User: What chemical problem does this site on the DivIVA domain protein from Streptosporangiaceae pose?

Reply: Its helices and adjoining loops put acidic, hydrophobic and basic side chains close together. A binder has to cover the greasy parts without burying charges that lack a partner.

User: The binder is a nanobody, and both chains are numbered sequentially, with no antibody scheme.

Target: MFRPARFGMGYHEDEVDAFLDRVVATLRGTAEHPLTAQDVRDAMFTTVVLRTGYAIDEVDALLAEIAGLLERHGTPPCRQAVKRA

Starting nanobody: QVQLVESGGGSVQAGGSLRLSCAASGRTFEISAMAWFRQAPGKERENVAVIRAFFPLTYYAESVKGRFTISRDNAKNTVYLQMNSLKPEDTAVYYCAARRFGSGSSRDPSSYNYWGQGTQVTVSS

Computed backbone of the complex, before any changes:
Amino acid sequence: MFRPARFGMGYHEDEVDAFLDRVVATLRGTAEHPLTAQDVRDAMFTTVVLRTGYAIDEVDALLAEIAGLLERHGTPPCRQAVKRA
Amino acid sequence: QVQLVESGGGSVQAGGSLRLSCAASGRTFEISAMAWFRQAPGKERENVAVIRAFFPLTYYAESVKGRFTISRDNAKNTVYLQMNSLKPEDTAVYYCAARRFGSGSSRDPSSYNYWGQGTQVTVSS
Repeated sequence: MFRPARFGMGYHEDEVDAFLDRVVATLRGTAEHPLTAQDVRDAMFTTVVLRTGYAIDEVDALLAEIAGLLERHGTPPCRQAVKRA
Repeated sequence: QVQLVESGGGSVQAGGSLRLSCAASGRTFEISAMAWFRQAPGKERENVAVIRAFFPLTYYAESVKGRFTISRDNAKNTVYLQMNSLKPEDTAVYYCAARRFGSGSSRDPSSYNYWGQGTQVTVSS
């Protein structure tokens, strides 16, 4: 079964895509303004109803994993990356 | 500097299944998402499904939800579209496309930087 949106609701894909592009830049160390774990937890997206969009539950779960990653490894780089300076 | 090669198109009776493949090569680390689009005669090219690179996140056009599944095999650098319960209205040329980071909307064809040659899918009644 395809995953159900919450009664046909999803997140606006453009906003999610732009945010995830910033996440990748943060993780690669190339972001002009790196995201923190709190920024990821605070992220908000426009919802869409009965049309194309990312499933809310899938995005929320992914962001929770990303926030946890950033909290354990810090923002900016992890402790071992910092020692290479 | 990304090349995309589609395969797997063909003719099938309504209710049947097909699996499309899109092998990517080149500078794929620059790719933020891959997608399938389709274009039927006399219609505009439309998004069918999107899969993000680096994240297990997908979405689908409303007309294909529950019937089509997009997936990725990272070892082969290949994206697939499994098409089940095919209908005559699914008849179209299917295109694989790849989008760079920062290029805009994943639904908009103009945001995609690299395109395959297209593969014909024909569903007969």

How are the substitutions judged?

Reply: Structures and binding changes alike are computed, not measured, and reflect how a structure prediction rates each variant's interface. Each trial is compared with the parent, the best design so far.

User: What does Arg52Asn do in the binder's CDR2?

Reply: Predicted binding is about the same, so the parent stays. Arg52 forms salt bridges with the target's Asp17 and Asp21 and lies against its Leu20 and Tyr54, whereas asparagine only grazes Leu20. The binder's Phe54 and Phe55 gain contacts, which may offset that loss, although its Leu57 gives some up.

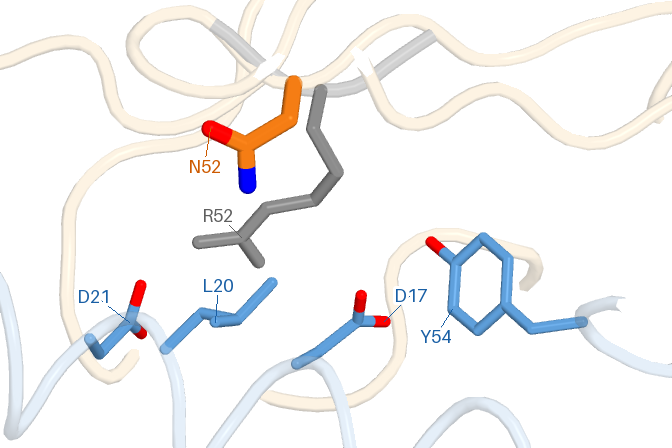
Arg52Asn near Asp17, Leu20, Asp21 and Tyr54, with the old side chain gray, the new one orange and target residues blue. These views use one predicted model apiece and draw its polar contacts as dashes; only those that persist from model to model count as bonds in the text.

User: And Val50Ile, also in CDR2?

Reply: The calculation is indifferent, and valine stays. It only brushes the target's Tyr54, and isoleucine makes no lasting contact, so this position seems peripheral. The salt bridge from the binder's Arg99 to the target's Asp21 disappears without a net predicted cost.

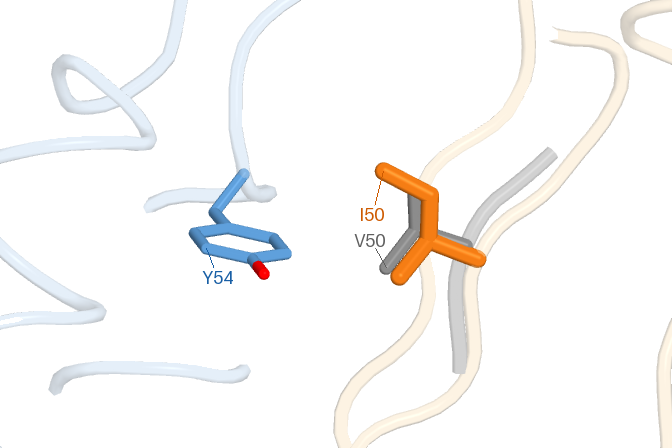
Val50Ile beside the target's Tyr54.

User: What about Phe54Ile in the same loop?

Reply: It is neither a predicted gain nor a loss, and is not kept. Phenylalanine skims the target's Arg28, while isoleucine rests against its Val24. That hydrophobic pairing may be cancelled by shifts nearby, such as the binder's Phe55 leaving the target's Leu20.

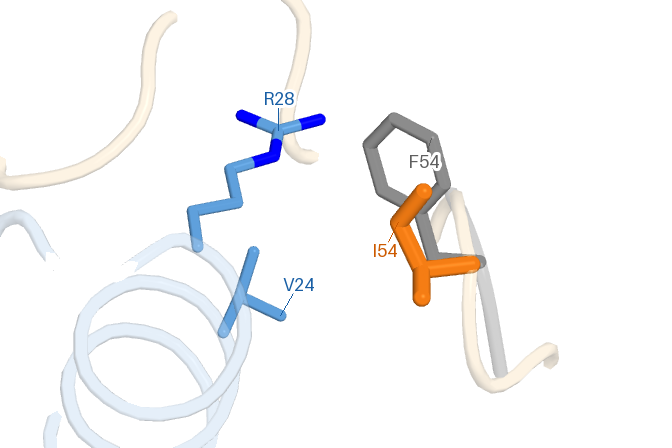
Phe54Ile with the target's Val24 and Arg28.

User: How does Leu57Tyr fare, further along CDR2?

Reply: The variant is a far poorer predicted binder and is dropped. Leucine nestles among the target's Tyr54, Glu58 and Val59. With tyrosine, the prediction cannot place the nanobody reliably, so there are no new contacts to read. The ring plausibly does not fit the space.

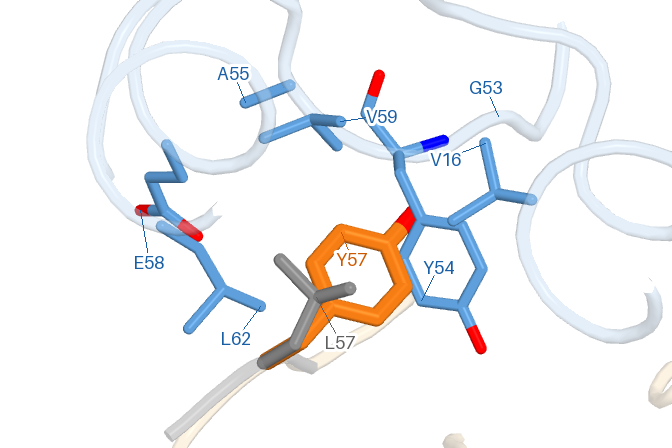
Leu57Tyr laid onto the parent's pose, near the target's Tyr54, Glu58, Val59 and Leu62.

User: And Leu57Ile?

Reply: This is a predicted loss, though a milder one, and leucine stays. The binding arrangement is again uncertain. Isoleucine matches leucine in size and greasiness but branches nearer the backbone, which suggests that shape matters against the target's Tyr54, Glu58 and Val59.

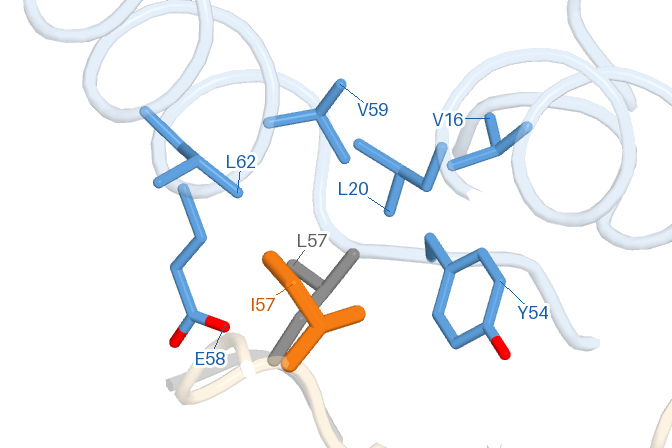
Leu57Ile among the target's Leu20, Tyr54, Glu58, Val59 and Leu62.

User: What happens with Phe54Asp in CDR2?

Reply: It is favored by the calculation and becomes the parent. Where phenylalanine skimmed the target's Arg28, aspartate meets its Val24, despite coming near the like charge of its Asp21. The binder's Phe101 also gains contact with Arg28. Isoleucine reached Val24 and brought the same Phe101 contact without benefit, so these contacts do not explain the gain. Attraction to Arg28 is conceivable, but no salt bridge appears.

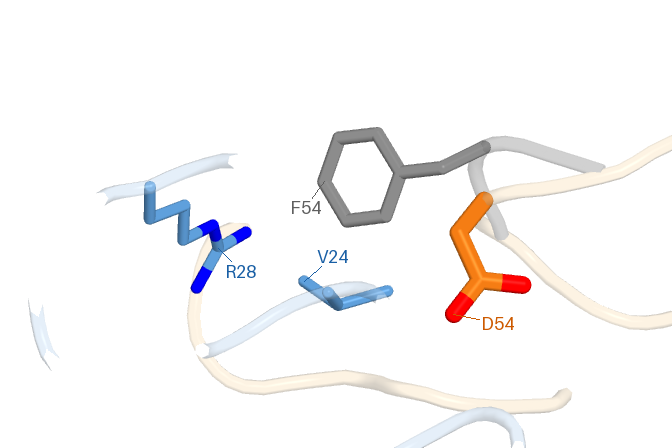
Phe54Asp with the target's Val24 and Arg28.

User: In CDR3, what does Arg107Ser do?

Reply: It gives a better predicted binder and is carried forward with Asp54. Arginine forms a salt bridge with the target's Glu13 but also presses against its positively charged Arg51. Serine keeps hold of Glu13 through a hydrogen bond, and the binder's Tyr59 regains contact with the target's Thr52. Relief from repulsion probably outweighs the lost salt bridge.

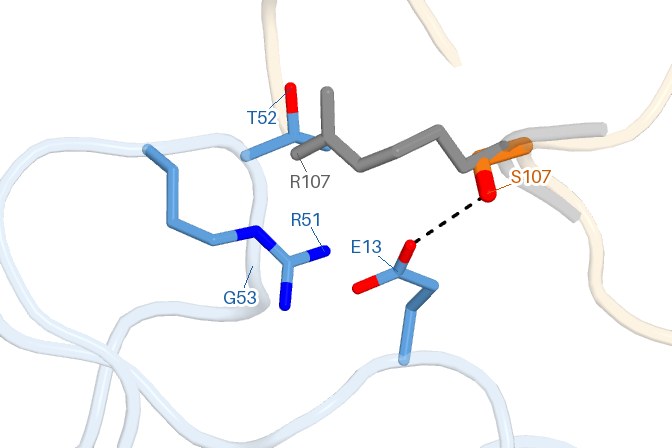
Arg107Ser near the target's Glu13, Arg51, Thr52 and Gly53.

User: And Phe101Tyr in that loop?

Reply: This is computed to be favorable, so Tyr101 joins the parent. Both rings lie across the target's Asp21, Val24 and Arg28, and the contacts alone do not explain the difference. A hydroxyl may suit a surface with charged edges, although no new hydrogen bond is seen.

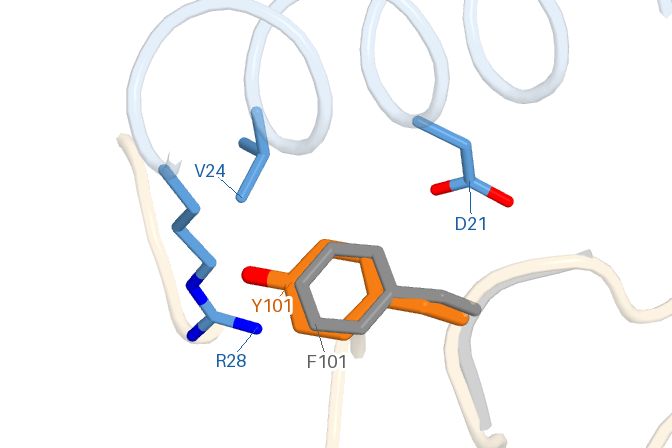
Phe101Tyr against the target's Asp21, Val24 and Arg28.

User: What comes of Arg99Asn, also in CDR3?

Reply: The calculation disfavors it, and arginine stays. Arg99 forms a salt bridge with the target's Asp21, while the shorter, neutral asparagine has no stable contact with the target. Reach and positive charge both appear useful beside this acidic helix.

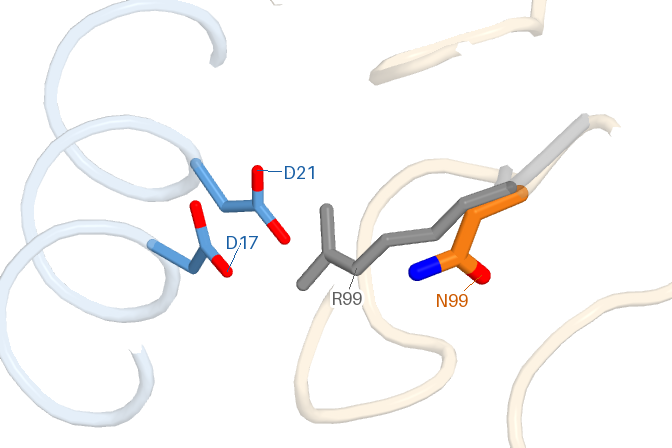
Arg99Asn near the target's Asp17 and Asp21.

User: How about Tyr59Asn in CDR2?

Reply: The result is a predicted loss, so the parent is unchanged. Tyrosine covers the target's Glu13, Thr52, Gly53 and Tyr54. Asparagine still touches them and adds hydrogen bonds to Glu13 and the Gly53 backbone, but the binder's Tyr101 and Ser107 lose some packing. The new bonds apparently cannot replace a broad ring.

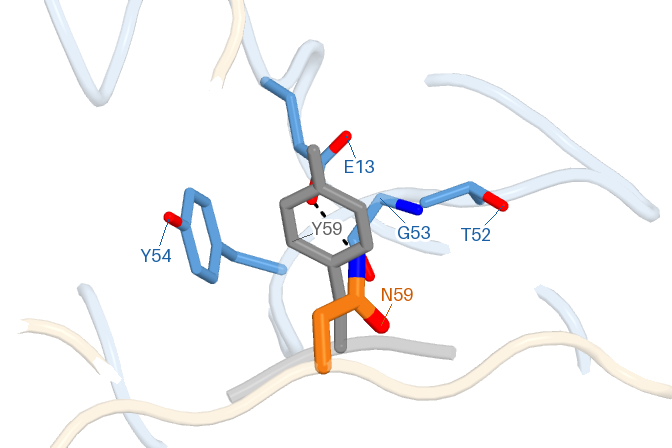
Tyr59Asn with the target's Glu13, Thr52, Gly53 and Tyr54.

User: What does Ser32Thr do in CDR1?

Reply: It is strongly disfavored by the calculation and is discarded. Either residue makes only glancing contact with the target's Asp21. The binder's Asp54 moves near that same acid, but it also did so when first introduced, with a predicted gain. The contacts leave so large a drop unexplained, though the added methyl might crowd neighboring loops.

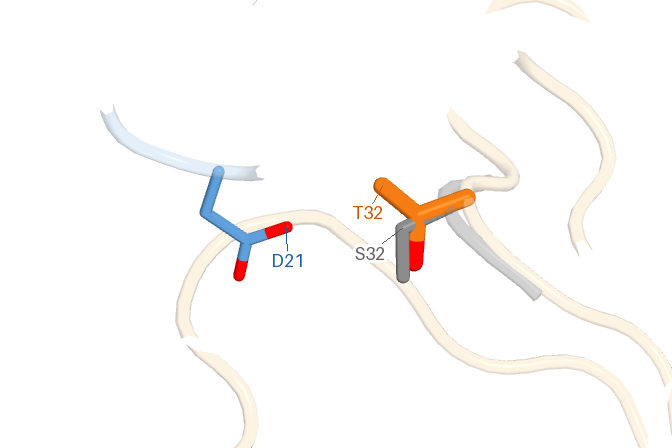
Ser32Thr beside the target's Asp21.

User: And Phe29Lys, also in CDR1?

Reply: Predicted binding holds about level, and the parent stays. Phenylalanine leans on the target's Arg28 and hydrogen bonds to it through the binder's backbone. Lysine keeps only that bond, and the binder's Tyr101 also parts from Arg28. In the framework, the binder's Glu62 gains a hydrogen bond to the backbone of the target's Arg51, possibly compensating.

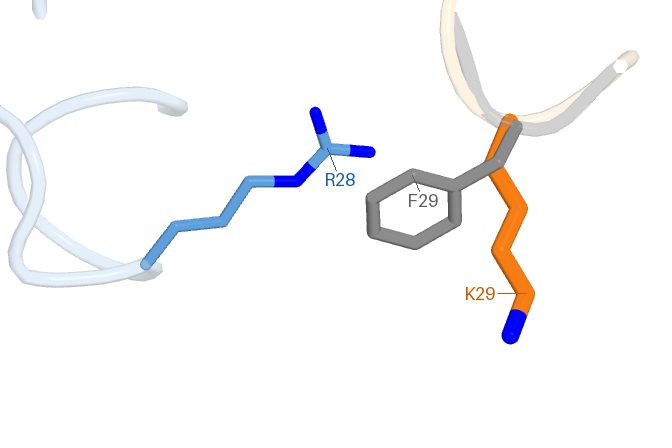
Phe29Lys next to the target's Arg28.

User: What about Phe29Leu?

Reply: The calculation shows no real change, and phenylalanine is retained. Leucine preserves both the backbone hydrogen bond and the side-chain contact with the target's Arg28. Since aromatic, aliphatic and charged residues fare alike, the backbone probably matters most here.

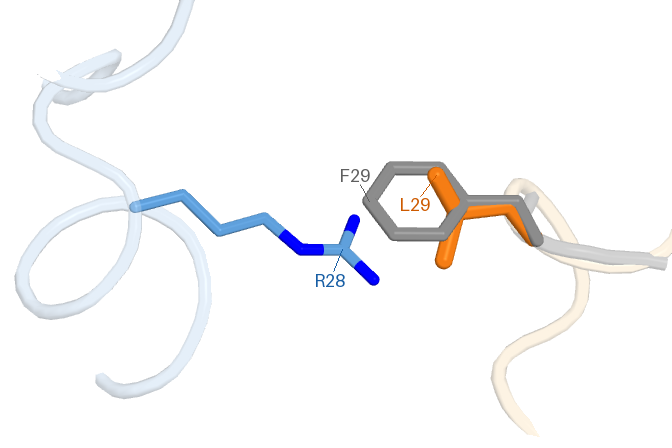
Phe29Leu next to the target's Arg28.

User: Back in CDR2, how does Asp54Gly fare?

Reply: It brings a large predicted loss, so aspartate stays. Aspartate rests against the target's Val24, whereas glycine has no persistent contact. A new hydrogen bond from the binder's Ser106 to the target's Tyr54 does not make up for it. Removing the side chain may both leave a gap and loosen the loop.

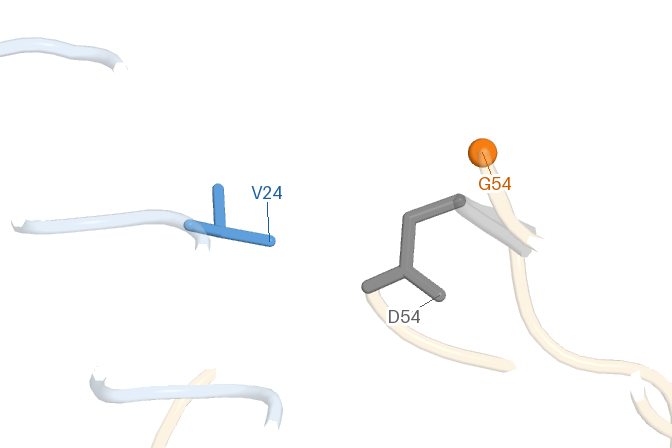
Asp54Gly beside the target's Val24.

User: And Leu57Lys?

Reply: This is computed to be highly unfavorable and is set aside. In the current parent, leucine touches the target's Tyr54, Glu58, Val59 and Leu62, but lysine yields no trustworthy model of the complex. Despite Glu58, the spot is largely hydrophobic, and burying a charge is likely costly. Together with tyrosine and isoleucine, this points to a need for leucine's shape and character.

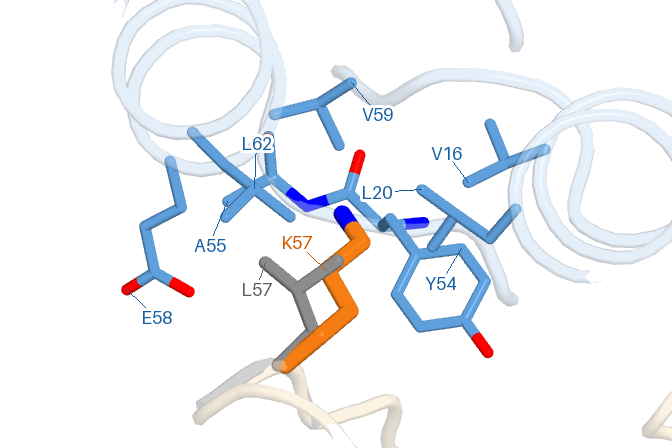
Leu57Lys laid onto the parent's pose, near the target's Tyr54, Glu58, Val59 and Leu62.

User: What happens with Ser106Arg in CDR3?

Reply: The variant is a much poorer predicted binder and is not kept. Serine hydrogen bonds to the target's Asp17 through both side chain and backbone. Arginine trades these for a salt bridge with the target's Glu13 and a backbone hydrogen bond to its Asp14. The binder's Arg52 and Tyr59 also lose the target's Tyr54, suggesting that the bulk disturbs the surrounding fit.

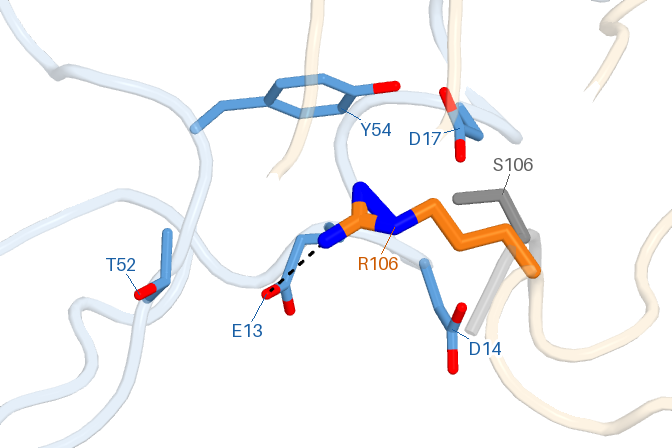
Ser106Arg among the target's Glu13, Asp14, Asp17, Thr52 and Tyr54.

User: What does Phe55Ile do in CDR2?

Reply: The predicted loss is large, and phenylalanine stays. Its ring spans the target's Leu20, Val24, Leu62 and Ile66, while isoleucine reaches only Val24 and Leu62. The smaller side chain probably leaves this hydrophobic patch between helices underfilled.

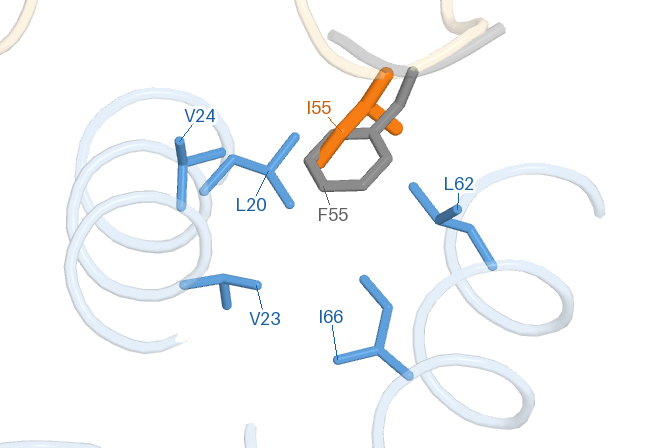
Phe55Ile with the target's Leu20, Val23, Val24, Leu62 and Ile66.

User: And Ser105Phe in CDR3?

Reply: The calculation disfavors it heavily, leaving the parent as it is. Serine touches the target's Asp14 and hydrogen bonds to it. Phenylalanine keeps the touch but cannot make that bond, so it likely shields a carboxylate from water while offering no polar partner.

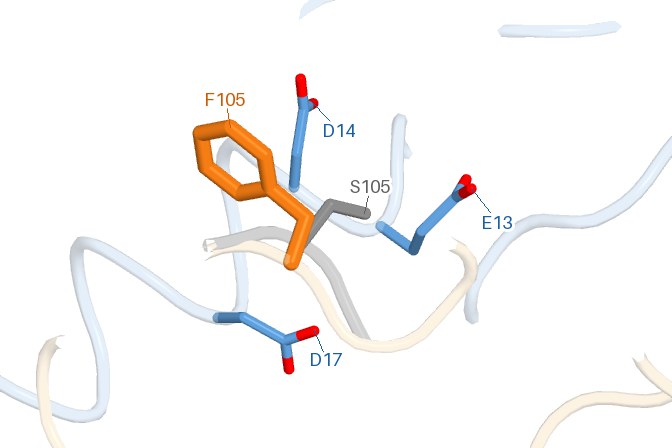
Ser105Phe near the target's Glu13, Asp14 and Asp17.

User: What about Asp54Phe in CDR2?

Reply: Restoring the original residue makes a poorer predicted binder, so aspartate remains. Phenylalanine keeps the contact with the target's Val24 and adds its Leu27, but the binder's Phe55 loses the target's Leu20 and Leu57 loses the target's Val59. The ring may unsettle these neighbors, and the result agrees with the earlier comparison of the same residues.

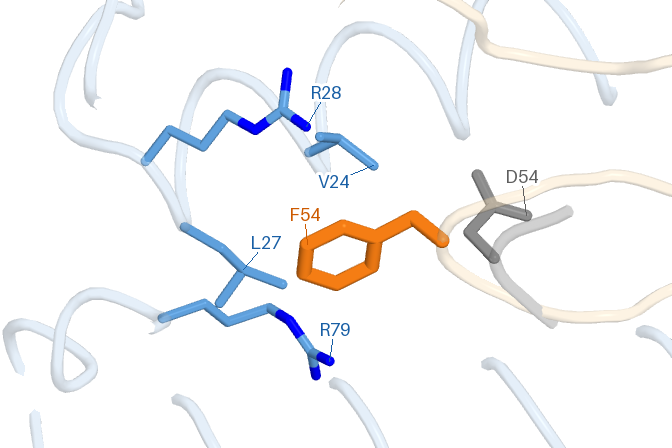
Asp54Phe with the target's Val24, Leu27, Arg28 and Arg79.

User: Which design comes out best overall?

Reply: The one carrying Phe54Asp, Arg107Ser and Phe101Tyr. It is a far better predicted binder than the start, and its interface is modelled with confidence.

Final nanobody: QVQLVESGGGSVQAGGSLRLSCAASGRTFEISAMAWFRQAPGKERENVAVIRADFPLTYYAESVKGRFTISRDNAKNTVYLQMNSLKPEDTAVYYCAARRYGSGSSSDPSSYNYWGQGTQVTVSS

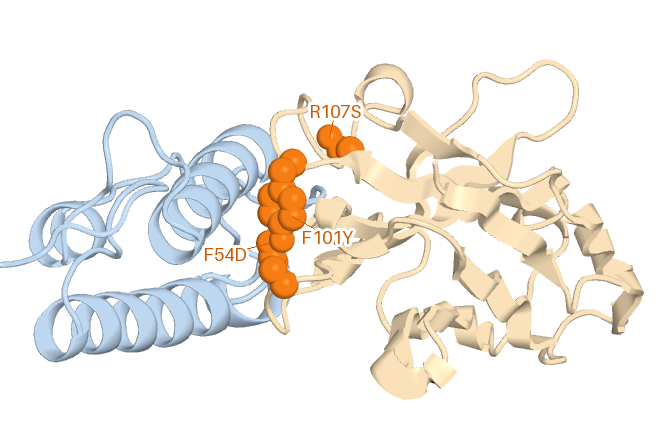
The final complex, with the target pale blue, the binder pale orange and the side chains that differ from the start as orange spheres.

User: So what does this target want from a binder?

Reply: The predictions favor a closely fitted hydrophobic core in CDR2. The binder's Phe55 spans the target's Leu20, Val24, Leu62 and Ile66, and its Leu57 fits against the target's Tyr54, Glu58, Val59 and Leu62. Aromatic cover is preferred alongside, with the binder's Tyr59 over the target's loop from Thr52 to Tyr54 and its Tyr101 across the target's Asp21, Val24 and Arg28. At binder position 54, aspartate does best of those tried, for reasons that remain uncertain.

Along the acidic helix, the predictions favor small hydrogen-bonding side chains, with the binder's Ser105, Ser106 and Ser107 meeting the target's Asp14, Asp17 and Glu13, respectively. Positive charge is useful selectively: the binder's Arg99 helps against the target's Asp21, while its Arg52 can give way to asparagine with little predicted effect. Binder positions 29 and 50 also tolerate the changes tried.

The calculations argue against adding bulk at binder positions 32, 105 and 106, shrinking Phe55 or Tyr59, replacing Leu57, putting glycine at position 54, or placing a positive charge beside the target's Arg51.